# Reshaping a nanobody against a mercury-binding protein

The target is a periplasmic mercury ion-binding protein: MSHEKTVLRWASVLSLLTAPTWASIQTVMLSVSSMNCPVCPITVKKALNKVPGVSKTNMNFEKRQAIVTFDDAKTSVDALTRATRDAGYPSVLAGSRNE

The starting binder is a 126-residue nanobody, numbered sequentially along its chain: QVQLQESGGGLVMTGGSLRLSCAVSGRSIDDIPVAWFRQAPGKEREFVSGMNSRVGLRYSADSVKDRFTISRDKTKNTVYLQMNSLKPEDTAVYYCAADTRALYTINLNPSRYDYWGQGTQVTVSS

Computed backbone of the complex, before any changes:
Amino acid sequence: MSHEKTVLRWASVLSLLTAPTWASIQTVMLSVSSMNCPVCPITVKKALNKVPGVSKTNMNFEKRQAIVTFDDAKTSVDALTRATRDAGYPSVLAGSRNE
Amino acid sequence: QVQLQESGGGLVMTGGSLRLSCAVSGRSIDDIPVAWFRQAPGKEREFVSGMNSRVGLRYSADSVKDRFTISRDKTKNTVYLQMNSLKPEDTAVYYCAADTRALYTINLNPSRYDYWGQGTQVTVSS
């Protein structure tokens, strides 16, 4: 009674895990007060778009804001603010404790 | 504890306008995100437009962002969806929902919303 018979029937069934049911695509607003030039938003947007899990970035230079849509299973607000800081444009989550 | 009631749905011709209302009780709409979702027959509920008034964030799906506007009236604790330039593909049941666990975000997934209205039918005819 060999291992071969068991392996054939069972091996194909259980390799895939379902994603957590609470994983979500979400949108946040970052305040990027350091954007002081008309081309600054280009650099910030490029930096944010490189973060794995970001699907959309909308810049508002007049308000010094970035609106970022991302998959919270792949990245986090901390990764977003780190990306803008590393690009030379420190940012904070709007409404956060940097209050 | 949070209750939501939609109104303003109906039948409208292509190119017409409707304003949906979502009356919220139990919590201030200034403290919790409120969003509109819609569900056409045979389809999953999809995000339409939402707002998080704590941070002044509004966001709409690309398919509607040029035609739909989300707003609120704080004194009535009511969220509105102004729908302009309506198309037959906008035909759906529209739901408003509240996400009482979010602080600074707008979730696009319906599974994150813990309170739901009963829905209002919008039908756009040619």
């Amino acid at each position: 009674m060999s291992h071969e018979k068991t392996v054939l029937r069972w091996a194909s069934v259980l390799s895939l895990l379902t994603a957590p049911t609470w994983a979500s695509i979400q949108t946040v607003m970052l305040s990027v007060s350091s954007m002081n030039c008309p081309v600054c938003p280009i650099t910030v947007k490029k930096a944010l778009n490189k973060v794995p899990g970001v699907s959309k970035t909308n810049m508002n230079f007049e308000k010094r804001q970035a609106i970022v849509t991302f998959d919270d299973a792949k990245t986090s607000v901390d990764a977003l603010t780190r990306a803008t800081r590393d690009a030379g444009y420190p940012s904070v989550l709007a409404g956060s404790r940097n209050e | 504890q949070v209750q939501l009631q939609e109104s303003g749905g109906g039948l409208v011709m292509t190119g017409g306008s409707l304003r949906l209302s979502c009356a919220v009780s139990g919590r201030s709409i200034d403290d919790i995100p409120v969003a509109w979702f819609r569900q056409a027959p045979g389809k999953e509920r999809e995000f339409v437009s939402g707002m998080n008034s704590r941070v002044g964030l509004r966001y709409s799906a690309d398919s509607v962002k040029d035609r739909f506007t989300i707003s609120r009236d704080k004194t009535k604790n009511t969220v509105y969806l102004q729908m302009n330039s309506l198309k037959p593909e906008d035909t759906a049941v529209y739901y408003c929902a509240a996400d009482t666990r979010a602080l600074y975000t707008i979730n696009l997934n319906p599974s994150r919303y813990d309170y739901w209205g009963q829905g209002t039918q919008v039908t756009v005819s040619s």

The site centers on the target's strand from I25 to M29, with neighboring strands bearing K56, I67 and T69. Helical W22 to S24, and loops at D72 and L93 to S96, flank it. The nanobody approaches mainly with CDR2 and CDR3.

Every structure and effect on binding here is computed, not measured. Each trial modifies the best design so far, the incumbent.

## CDR3 across the site

The first replacement is Y104H. This CDR3 tyrosine rests against target L93, G95 and S96 and hydrogen-bonds to the G95 backbone. Binding is predicted to stay about the same, so tyrosine remains. Histidine keeps everything but S96, suggesting that a smaller ring suffices. Elsewhere, binder N107 and R112 lose touch with target S24.

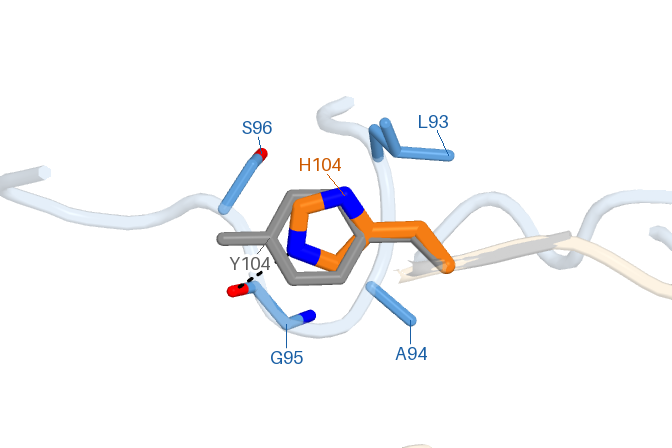
Y104H beside target L93 to S96, with the old side chain gray, the new one orange and target residues blue. Dashes in these pictures mark polar contacts in a single prediction; some don't hold up in repeat predictions, and the text doesn't count them.

Next comes T105S, where threonine lies against target Q26 and V28. The mutant should bind more avidly, according to the model, and becomes the incumbent. Serine gives up V28 but adds a hydrogen bond to Q26. Shedding a methyl group may let the hydroxyl turn toward that glutamine.

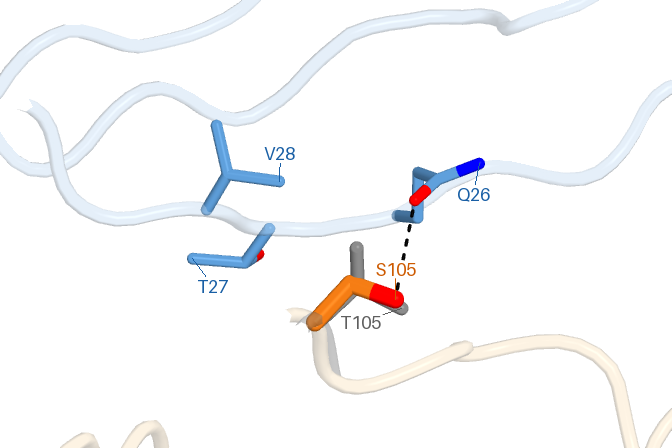
T105S with target Q26, T27 and V28.

N109G and R112K arrive together. In the incumbent, both old residues touch target S24, while N109 hydrogen-bonds to the target backbone at I25 and R112 at W22. The variant wins on predicted affinity, and both replacements carry forward.

Glycine only grazes target W22, A23 and I25, while lysine forms a salt bridge with target D72. Binder S105 stops packing against Q26, and N107 loses its hydrogen bond to S24. The charge pair or glycine's flexibility could outweigh these losses, but neither replacement is tested alone.

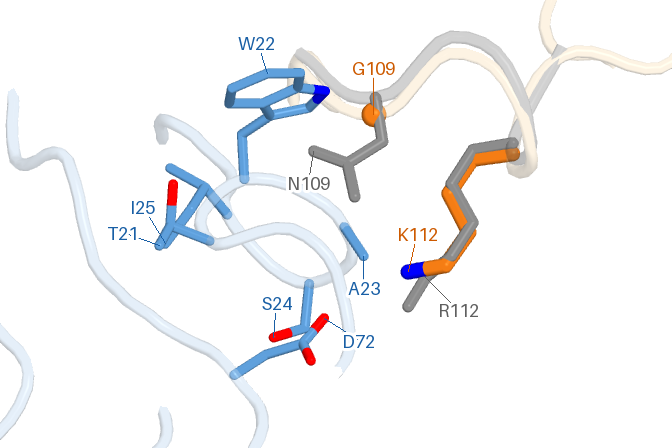
N109G and R112K with target T21 to I25 and D72.

G109E puts a side chain where glycine skims target W22, A23 and I25. The binder is now expected to bind less readily, so glycine stays. Glutamate leans on A23 without finding a charged partner, and its bulk or charge may be awkward beside the helix.

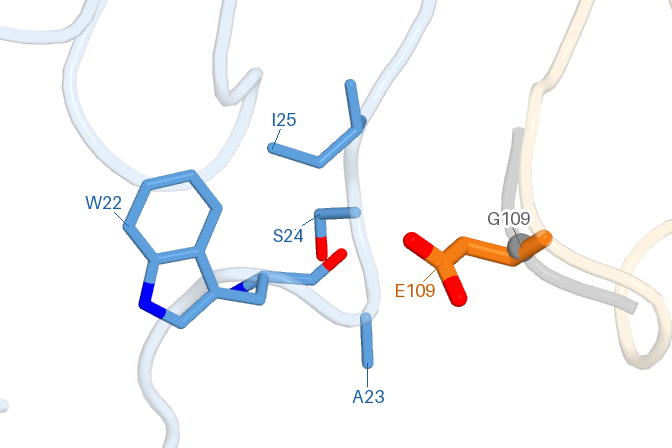
G109E with target W22 to I25.

## The L93 to S96 loop and the central strand

Y104E replaces the ring that now simply rests on target L93, G95 and S96. The model reports impaired binding. Glutamate retains L93 and G95, and binder P110 gains contact with target W22. Histidine also lost S96 without evident harm, so the likelier cost is placing a charge against an uncharged patch.

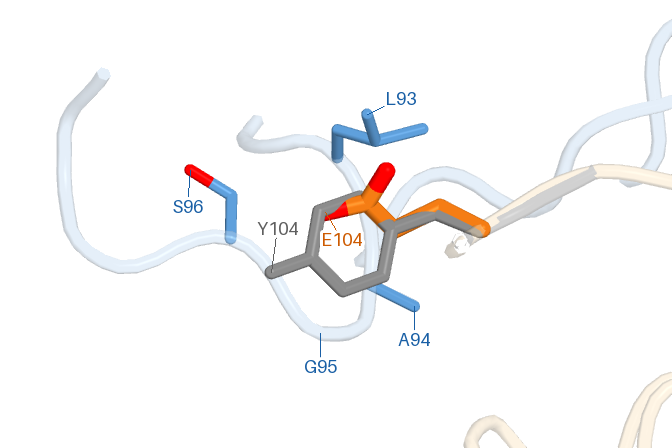
Y104E with target L93 to S96.

I106T is paired with P110I. Binder I106 makes a backbone-to-backbone hydrogen bond with target T27, while P110 has no consistent partner. The pair is predicted to weaken binding greatly. No reliable bound arrangement emerges, leaving no contacts to interpret. Losing either isoleucine's greasy bulk or proline's rigidity might disturb CDR3.

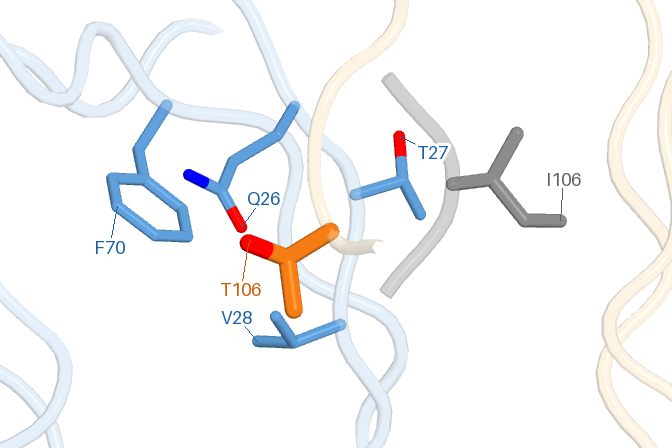
I106T, overlaid on the earlier design's pose, with target Q26, T27, V28 and F70.

Y104R offers a positive charge in place of the ring on target L93, G95 and S96. This mutant should bind less avidly in the model. Arginine touches L93 and G95, while binder R54 gains a salt bridge to target E99 and P110 meets W22. Those gains do not rescue it, suggesting that position 104 dislikes charge of either sign.

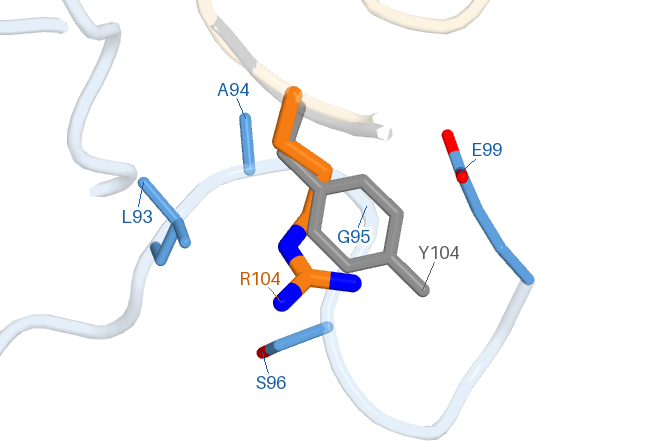
Y104R with target L93 to S96 and E99.

I106Q changes only the residue whose backbone pairs with target T27. Against the incumbent, it loses heavily on predicted affinity. The nanobody shifts, glutamine finds no lasting contact, and binder Y59 loses its hydrogen bond to target T69. Glutamine has the same backbone groups, so isoleucine's side chain probably helps hold the loop in position for pairing.

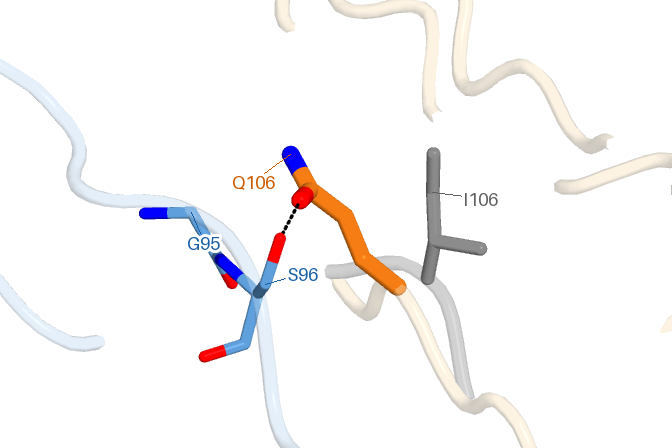
I106Q, with the old binder overlaid on the new pose, near target G95 and S96.

Y104V trades the ring on target L93, G95 and S96 for a small hydrophobic group. The binder is expected to bind much as before, and the incumbent stands. Valine keeps L93 and G95, and binder L57 picks up target M29. All four replacements here lose S96, but only the clearly charged ones suffer, so neutrality seems to matter more than aromaticity.

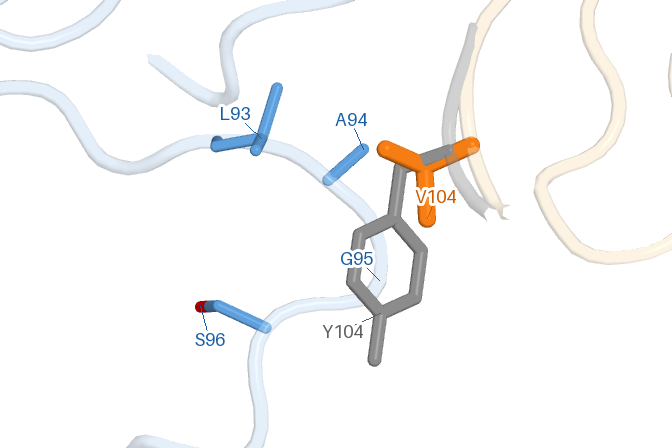
Y104V with target L93 to S96.

## CDR2 on the sheet

L57I alters a CDR2 leucine nestled against target T27, V28 and I67. The model reports severely impaired binding. Isoleucine keeps V28 and reaches M29 but abandons T27 and I67. Binder V55 also leaves target A94, though S105 regains packing against Q26. The isomers are similarly greasy, so shape is the likely issue: isoleucine branches closer to the backbone.

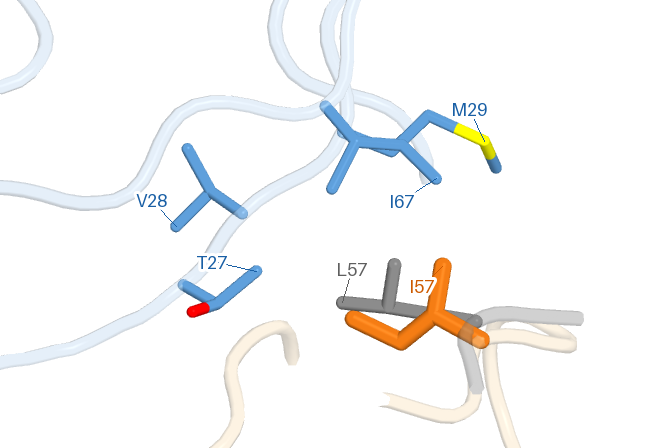
L57I with target T27, V28, M29 and I67.

Y59L comes with I106Y. Binder Y59 lies on target T27 and hydrogen-bonds to T69, while I106 pairs with the T27 backbone. Together they are predicted to weaken binding sharply, and the model finds no convincing placement. Leucine lacks the hydroxyl for T69, and tyrosine may crowd position 106, but their effects cannot be separated.

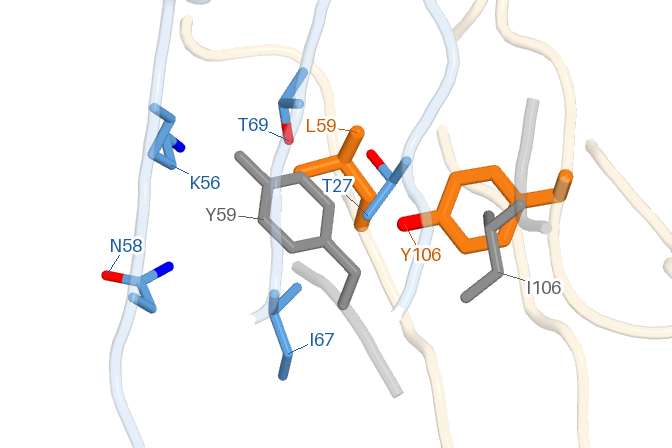
Y59L and I106Y with target T27, K56, N58, I67 and T69.

## Where the helix meets the strand

S111G removes a CDR3 side chain that just brushes target A23. The mutant is predicted to bind about as the incumbent does, so serine stays. Glycine makes no regular contact, while binder P110 settles against target W22. The serine apparently contributes little.

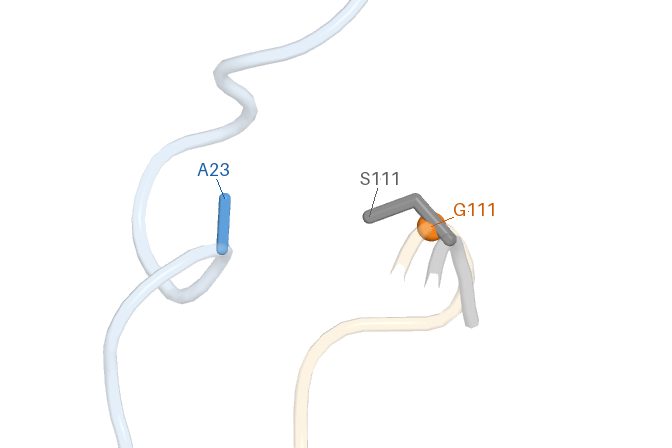
S111G with target A23.

L108T changes a leucine that covers target I25 and Q26 and shares a backbone hydrogen bond with I25. The variant loses badly on predicted affinity. Threonine preserves the backbone bond but loses both side-chain contacts, although binder S105 packs against Q26 again. It is probably too short to cover the strand.

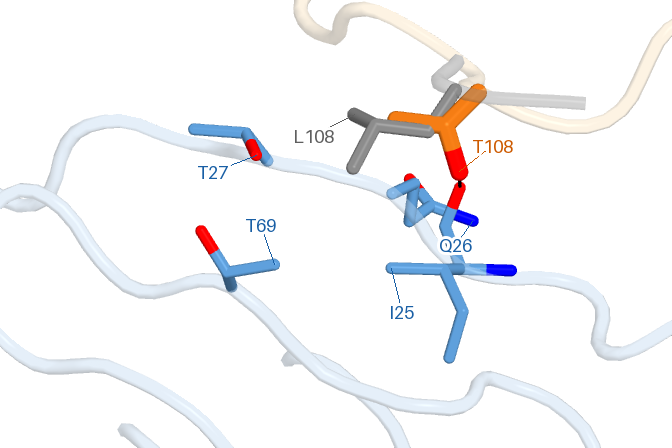
L108T with target I25, Q26, T27 and T69.

L108H replaces that same leucine on target I25 and Q26. The binder is now expected to bind more readily and becomes the incumbent. Histidine keeps the backbone bond and both packing contacts, and adds a hydrogen bond to target T27. Its ring seems to supply the reach threonine lacks, with a nitrogen suited to the nearby hydroxyl.

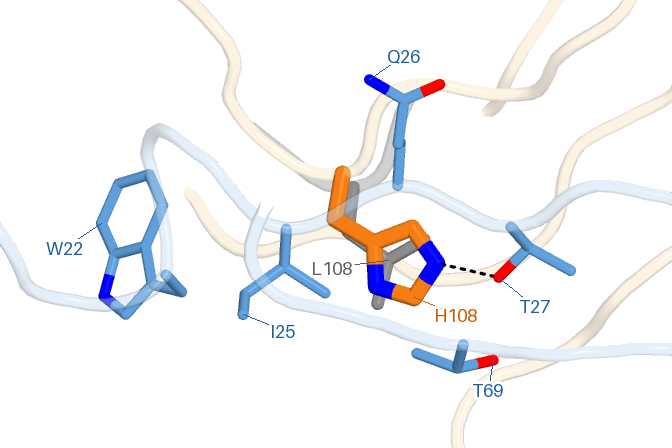
L108H with target W22, I25, Q26, T27 and T69.

## CDR2 from edge to center

R54K swaps a CDR2 arginine that has no persistent target contact in the incumbent. The model reports essentially unaltered binding, and arginine remains. Lysine finds no steady partner either, as fits a peripheral position that keeps its charge.

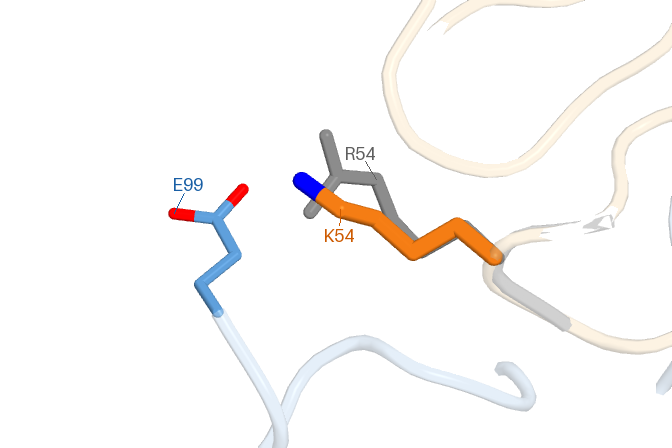
R54K with target E99.

L57I is tried again, now alongside H108, with leucine still touching target T27, V28 and I67. It is predicted to weaken binding, though less drastically than before. Isoleucine again trades T27 and I67 for M29, and binder S105 again packs against Q26. The repeat supports a preference for leucine's shape.

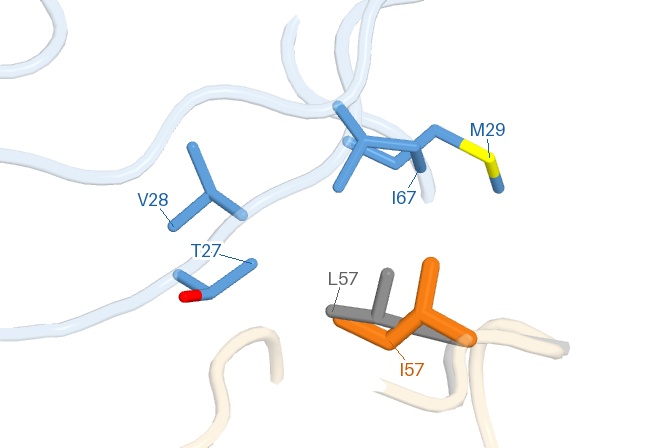
L57I with target T27, V28, M29 and I67.

## What the target wants

The best design carries T105S, L108H, N109G and R112K. It is predicted to bind far better than the start, through a confidently modelled interface.

Its sequence is: QVQLQESGGGLVMTGGSLRLSCAVSGRSIDDIPVAWFRQAPGKEREFVSGMNSRVGLRYSADSVKDRFTISRDKTKNTVYLQMNSLKPEDTAVYYCAADTRALYSINHGPSKYDYWGQGTQVTVSS

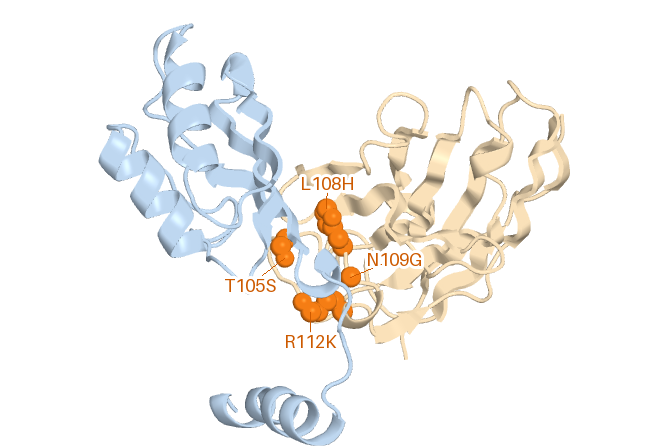
The final complex, with the target pale blue, the binder pale orange and side chains that differ from the start as orange spheres.

The predictions favor a CDR3 that pairs with the target's strand, backbone to backbone, through binder positions 106 and 108. Isoleucine is best kept at 106, since every variant changing it fares much worse. Position 108 wants enough bulk to cover target I25 and Q26, ideally with a polar group for T27. At 105, a small hydroxyl-bearing side chain suits target Q26.

In CDR2, the model prefers L57 against target T27, V28 and I67. Binder Y59 bonds to target T69, V55 touches A94, and framework D62 pairs with K56, though none is tested alone. Toward the helix, G109 and K112 are favored as a pair, with the lysine meeting target D72 and binder P110 resting on W22.

Positions 54 and 111 tolerate the modest changes tried, and 104 accepts tyrosine, histidine or valine. The predictions argue against charge at 104, glutamate at 109, a short side chain at 108 and isoleucine at 57.